Client: The target is a CBS domain-containing protein from Methylococcales: MLTKIKVSDYMSTTLVTFTESTNIFEAIKTMVKARITSAPVLNETGQIVGIFSERDCMNIAIDATYNQVMGGSVGEYMSSKVVSIKAESSILEVANRFNSSNIRSFPVYDDDGFVGMISRTDVLRAIAAF

The starting design is a 63-residue minibinder: GYARIRIRVRKNGRLRPITIISPVNDEEGREALQRAAAALVRRLRRDGSAEVTVEYLPPSLLQ

The predicted pose of the binder on its target:
């Protein structure tokens, strides 16, 4: 049953996103207001080029304290290593990916590009609905 | 403020909605987001049709 449920059935398609030029303090405010722990960063060709996370927010807060950071862009602080999942993958496949890593959310792609994000909570919703 | 960009793409008979919410506080940020959204729409509608709406929201409406 979980092998027949697709990522695209449970992924989130309403996303907070940033661009590389987004001001870091505005990004932090947005993450706090939206109560999210990570967000994809898009380039001008619509591709995900990074993930901006709570860890990045903590690093910025530390930099601001010790180095008086007055500005900066999301592109300067984001993680540029993006690990993604295909939309046609099964929920079981994604559960295995979450179980074998510390990643909390994956960008989801299909043949035409980025289409959503899937989280550990989304997988749990699929399991609970089974 | 924020921009809410709703993209509704039909591909192979399926509706593929995606909504992007991003902070926009100056013209440069607005233009960068618009370019990224347009590129994403162009990529998504290669073998379908796409509808795009953009709303600019005050900070209090993020909920």
């Amino acid at each position: 049953m979980l092998t027949k449920i697709k990522v695209s059935d449970y992924m989130s398609t309403t996303l907070v996103t940033f661009t590389e030029s987004t001001n870091i303090f505005e990004a932090i405010k947005t993450m706090v207001k939206a109560r999210i722990t990570s967000a994809p960063v898009l380039n001008e060709t619509g591709q995900i080029v990074g993930i901006f996370s709570e860890r990045d927010c903590m690093n910025i807060a530390i930099d601001a304290t010790y180095n008086q950071v007055m500005g900066g862009s999301v592109g300067e602080y984001m993680s540029s290593k993006v690990v993604s999942i295909k939309a046609e993958s099964s929920i079981l496949e994604v559960a295995n990916r979450f179980n074998s890593s510390n990643i909390r959310s994956f960008p989801v792609y299909d043949d035409d590009g980025f289409v959503g994000m899937i989280s550990r909570t989304d997988v749990l919703r699929a399991i609970a609905a089974f | 403020g924020y921009a809410r960009i709703r993209i509704r793409v039909r591909k192979n008979g399926r509706l593929r909605p995606i909504t992007i919410i991003s902070p926009v506080n100056d013209e440069e940020g607005r233009e960068a987001l618009q370019r990224a959204a347009a590129a994403l729409v162009r990529r998504l509608r290669r073998d379908g049709s796409a509808e795009v709406t953009v709303e600019y929201l005050p900070p209090s409406l993020l909920q």

How does it sit?

Consultant: The structures and binding effects are all computed, not measured, and may be mistaken. The binder's second strand pairs, backbone to backbone, with target Thr13, Leu15 and Thr17. Its helix lies against the target loop around Glu44. Binder Lys11, Arg16 and Arg46 reach an acidic patch at target Asp110 and Asp112, while binder Tyr2 meets Thr30 on a target helix. Each round builds on the best design so far, the reference.

Client: Does the replacement T19P reduce binding?

Consultant: Yes, it reduces predicted binding. Binder Thr19 rests on target Thr14 and makes backbone hydrogen bonds with target Thr13 and Leu15. With proline, no reliable pose emerges. Proline lacks a backbone NH, so it probably interrupts the strand pairing.

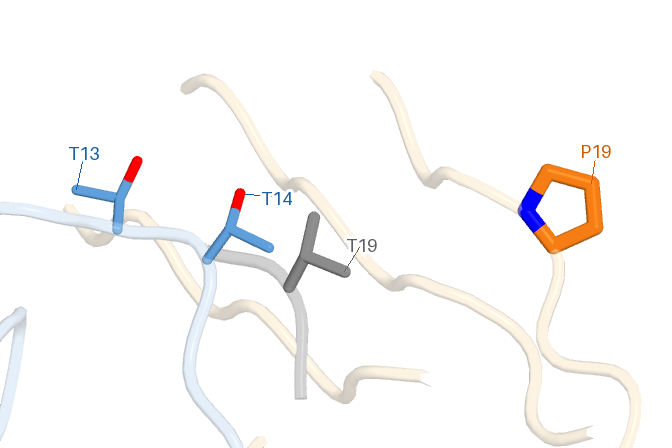
T19P laid onto the earlier pose near target Thr13 and Thr14, with the old side chain gray, the new one orange and target residues blue. These views use one predicted model apiece and draw its polar contacts as dashes; the discussion ignores those that don't recur across predictions.

Client: Is S22A with A32E an improvement over the reference?

Consultant: Yes, a predicted improvement, and the new reference. On the binder's helix, Ala32 hardly reaches the target, whereas Glu32 hydrogen-bonds to target Thr19 and Ser21, despite the like charge of target Glu44 nearby. Binder Ala22 gives up serine's hydrogen bond to the target's Thr17 backbone, and binder Arg46 loses its salt bridge. The new bonds may outweigh these losses, though this round doesn't separate the two replacements.

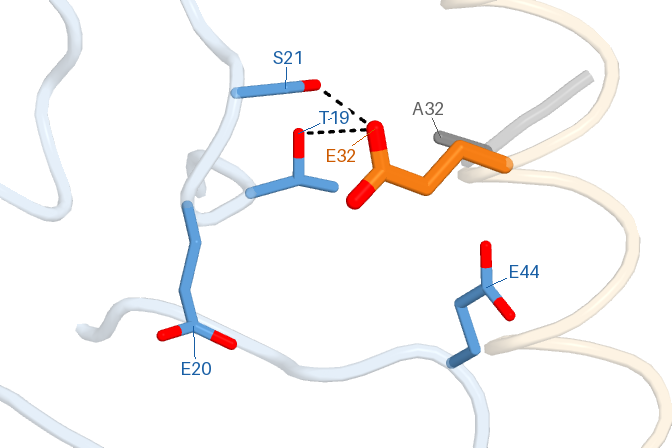
A32E beside target Thr19, Glu20, Ser21 and Glu44.

Client: Any binding penalty from E32D?

Consultant: Yes, a predicted penalty. Binder Asp32 keeps the hydrogen bond to target Ser21 but loses contact with target Thr19 and Glu44. The charge is unchanged, which suggests that glutamate's extra reach matters.

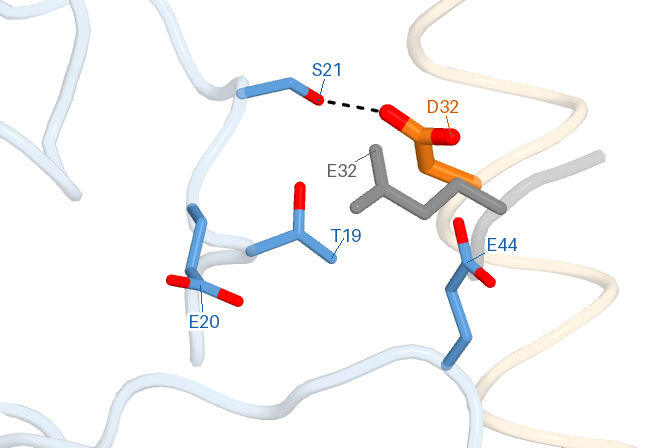
E32D beside target Thr19, Ser21 and Glu44.

Client: True or false: A36S with D47N would favor binding.

Consultant: False; the pair is expected to disfavor it. In the binder's helix, Ala36 sits against target Glu44 and shares a backbone hydrogen bond with it; serine bonds to the target's Asn43 backbone instead. Binder Asn47 removes a like charge near target Asp112, but any relief is apparently too little.

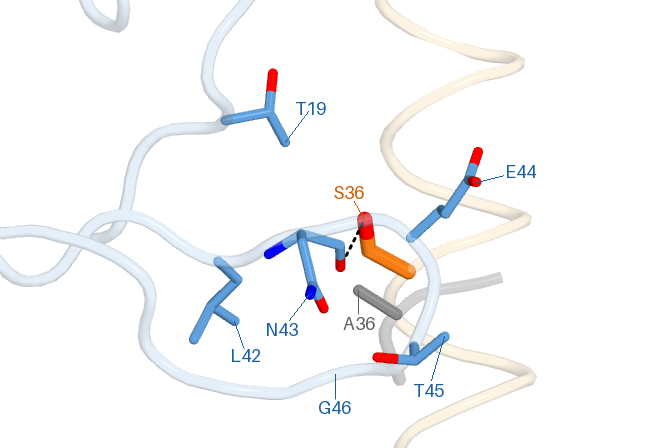
A36S beside target Asn43, Glu44 and their neighbors.

Client: Compared with the reference, does I18Y with R35N improve binding?

Consultant: No, predicted binding declines. Binder Ile18 leans on target Val115, and binder Arg35 forms a salt bridge with target Glu44. The variant cannot be placed with confidence. Tyrosine may crowd the strand's contact, and asparagine has no charge for the bridge; either could be responsible.

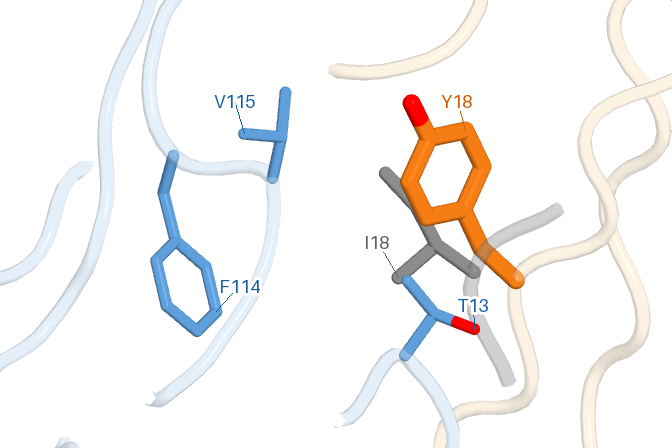
I18Y near target Thr13, Phe114 and Val115.

Client: Does Y2M reduce binding?

Consultant: Yes, modelled binding drops. Tyr2, on the binder's first strand, both lies against target Thr30 and hydrogen-bonds to it. The variant's pose is uncertain, but methionine has neither the ring nor the hydroxyl, a plausible cause.

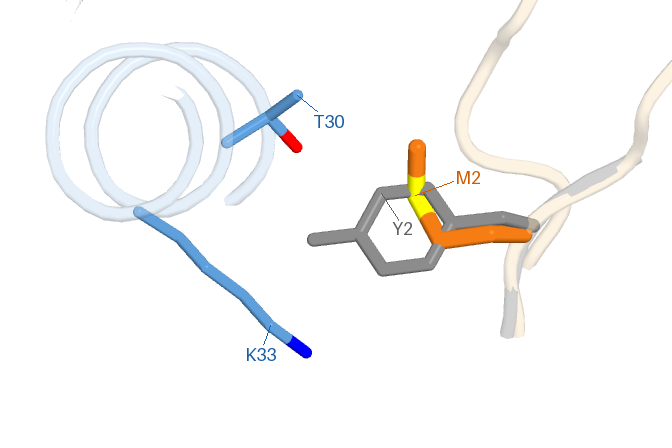
Y2M near target Thr30 and Lys33.

Client: Is L40D with L44Q an improvement?

Consultant: No, it's predicted to be a large step backward. On the binder's helix, Leu40 grazes target Thr45, Gly46 and Phe114, and Leu44 touches target Asp112. No dependable pose remains. Making both leucines polar may unsettle the helix's packing, and aspartate adds negative charge near an acidic surface.

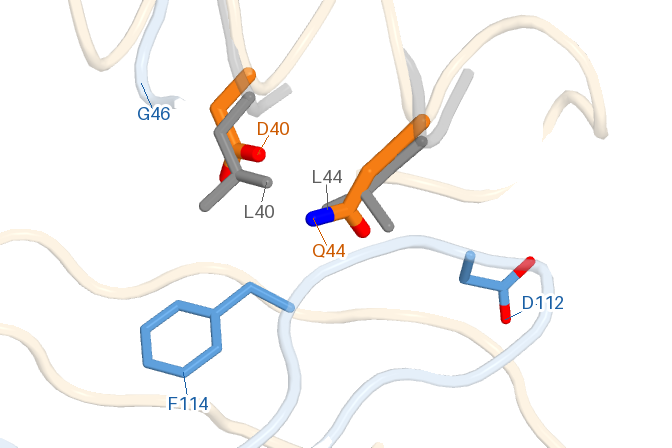
L40D and L44Q near target Gly46, Asp112 and Phe114.

Client: Any penalty from P23I with N25H?

Consultant: Yes, a large computed penalty. Binder Pro23, ending the second strand, nestles against target Phe18 and Thr30, and binder Asn25 in the following loop meets target Glu26. The larger side chains may fit this corner poorly, but with the variant's placement unresolved, the contacts can't say.

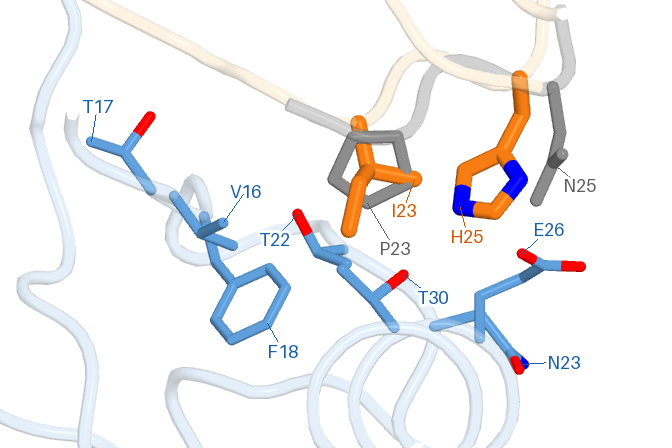
P23I and N25H laid onto the earlier pose near target Phe18, Glu26 and Thr30.

Client: True or false: R16F with I21F would favor binding.

Consultant: False; predicted binding is far weaker, with no trustworthy pose. In the reference, binder Arg16 forms a salt bridge with target Asp110, while binder Ile21 touches target Thr14 and pairs with the backbone of target Leu15 and Thr17. Lost charge, a bulky ring on the pairing strand, or both could explain it.

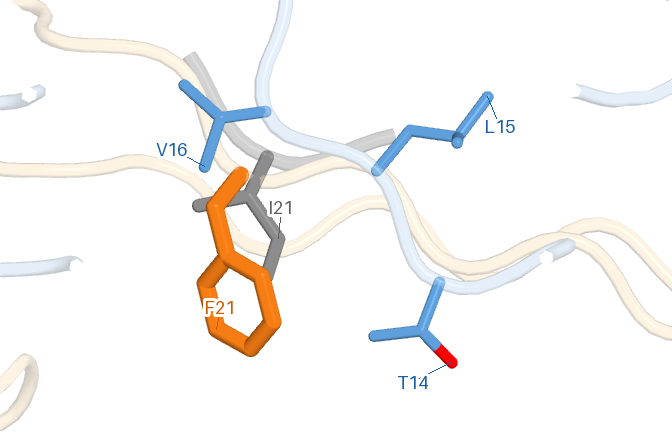
I21F near target Thr14, Leu15 and Val16.

Client: Against the reference, does I21S improve binding?

Consultant: No, predicted binding declines sharply, and the binder finds no convincing position. Serine could in principle make the same backbone bonds as binder Ile21, so the side chain seems to matter. Branched, hydrophobic isoleucine probably holds the strand's shape while covering target Thr14.

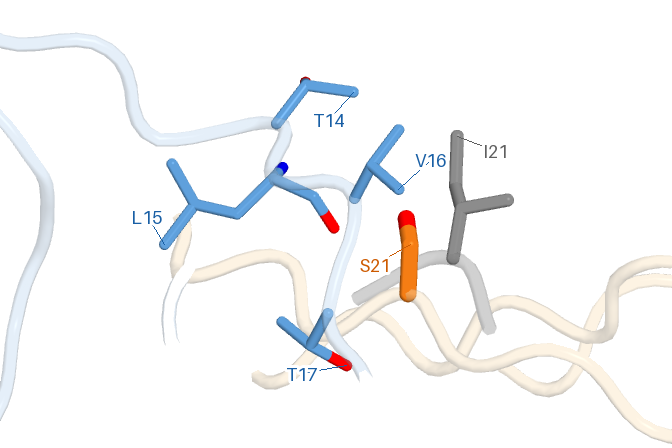
I21S laid onto the earlier pose along target Thr14 to Thr17.

Client: Does P17E with I20L reduce binding?

Consultant: No, it increases predicted binding, and both replacements carry forward. Binder Pro17 has a backbone hydrogen bond to target Thr13, which glutamate only brushes. Further along the strand, binder Leu20 rests on target Thr17 as isoleucine does. These contacts don't explain the gain, and neither replacement can be credited alone.

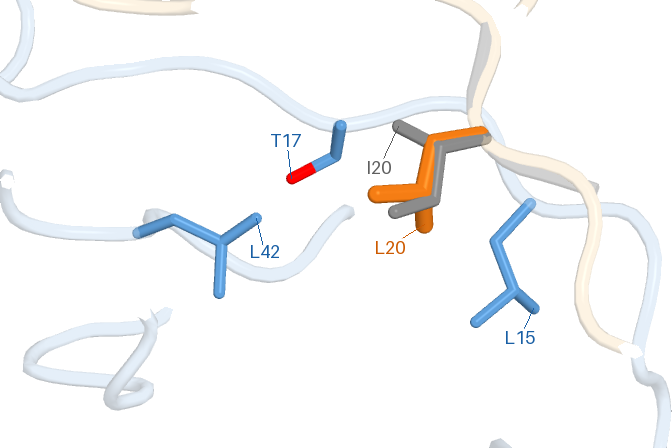
I20L near target Leu15, Thr17 and Leu42.

Client: Is Y2N an improvement over this reference?

Consultant: No, a large step backward in predicted binding. Binder Asn2 holds no lasting contact with the target, losing tyrosine's packing and hydrogen bond at target Thr30. Since methionine also falls short, this site seems to want reach, a ring and a polar tip together.

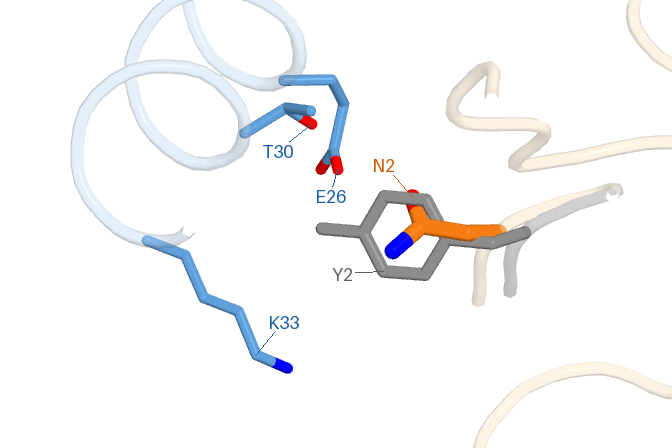
Y2N near target Glu26, Thr30 and Lys33.

Client: Any penalty from E32K with R43K?

Consultant: Yes, a modelled penalty. Binder Lys32 still contacts target Ser21 and Glu44 but loses target Thr19. Binder Lys43 keeps arginine's hydrogen bond to the target's Thr45 backbone. The missing contact echoes E32D, though the second replacement may contribute.

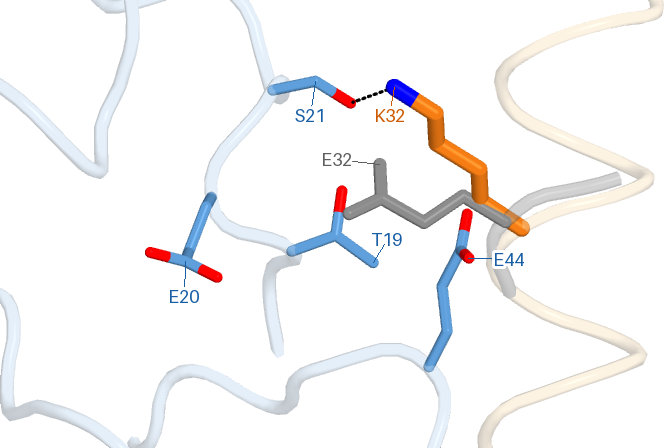
E32K beside target Thr19, Ser21 and Glu44.

Client: True or false: R35Y with D47S would favor binding.

Consultant: False; the pair is predicted to disfavor it. Binder Tyr35 still lies against target Glu44, but without arginine's salt bridge. Binder Ser47 trades a like-charge approach to target Asp112 for a hydrogen bond. That trade looks helpful, so the lost bridge is the likelier cause, though it isn't isolated.

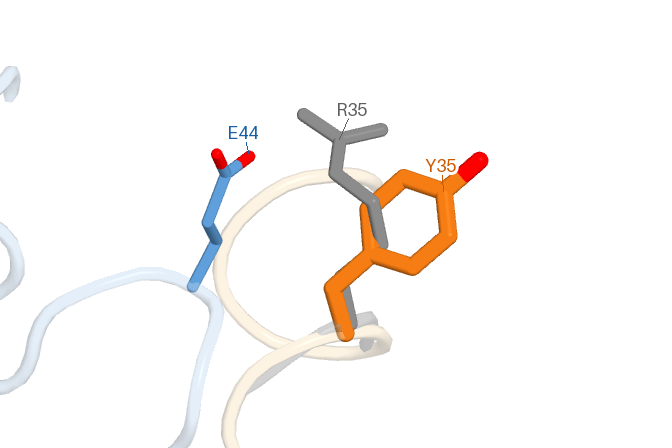
R35Y beside target Glu44.

Client: Compared with the reference, does R16G with R35K improve binding?

Consultant: No, computed binding falls steeply, and the pose is uncertain. Binder Arg16 forms salt bridges with target Asp110 and Asp112, and binder Arg35 with target Glu44. Glycine cannot make such bridges and may loosen the strand; lysine keeps the charge but has less reach.

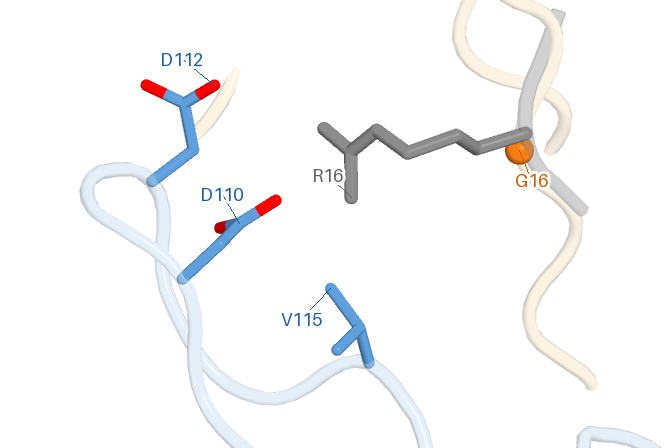
R16G laid onto the earlier pose near target Asp110, Asp112 and Val115.

Client: Does I18L reduce binding?

Consultant: No, it increases predicted binding and becomes the reference. Binder Leu18 keeps isoleucine's contacts with target Leu15 and Phe114, and exchanges target Val115 for Thr13. Elsewhere, binder Lys11 settles against target Asp112 and binder Leu44 against target Gly113, while binder Asp47 no longer sits close to that aspartate. Leucine's different branching may let the surfaces seat better.

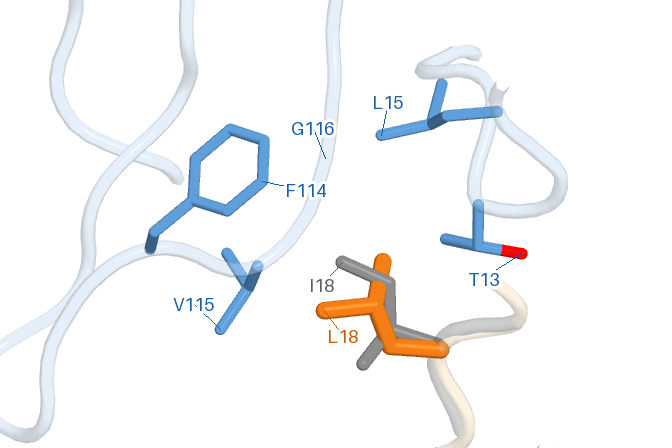
I18L among target Thr13, Leu15, Phe114 and Val115.

Client: Which design is best overall?

Consultant: The one carrying P17E, I18L, I20L, S22A and A32E, which has a confidently modelled interface and is predicted to bind far better than the start: GYARIRIRVRKNGRLRELTLIAPVNDEEGREELQRAAAALVRRLRRDGSAEVTVEYLPPSLLQ

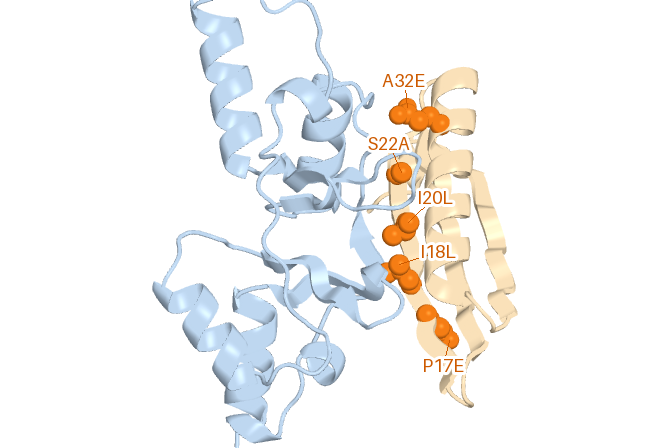
The final complex, with the target pale blue, the binder pale orange and side chains that differ from the start as orange spheres.

Client: What does this target want from a binder?

Consultant: The predictions favor a strand that pairs with target Thr13 to Thr17 through binder Thr19 and Ile21, with binder Leu18 and Leu20 against target Leu15 and its neighbors. They favor tyrosine at binder position 2 for target Thr30, and glutamate at binder position 32 to reach both target Thr19 and Ser21. Arginines at binder positions 16 and 35 suit the target's acidic patches, though that evidence comes from paired replacements, as does the case for keeping binder Pro23, Asn25, Ala36, Leu40 and Leu44.

On the binder, the predictions argue against proline at 19, serine at 21, methionine or asparagine at 2, and a shorter acid at 32. Less directly, they discourage removing the arginines' salt bridges or making the helix's leucines polar.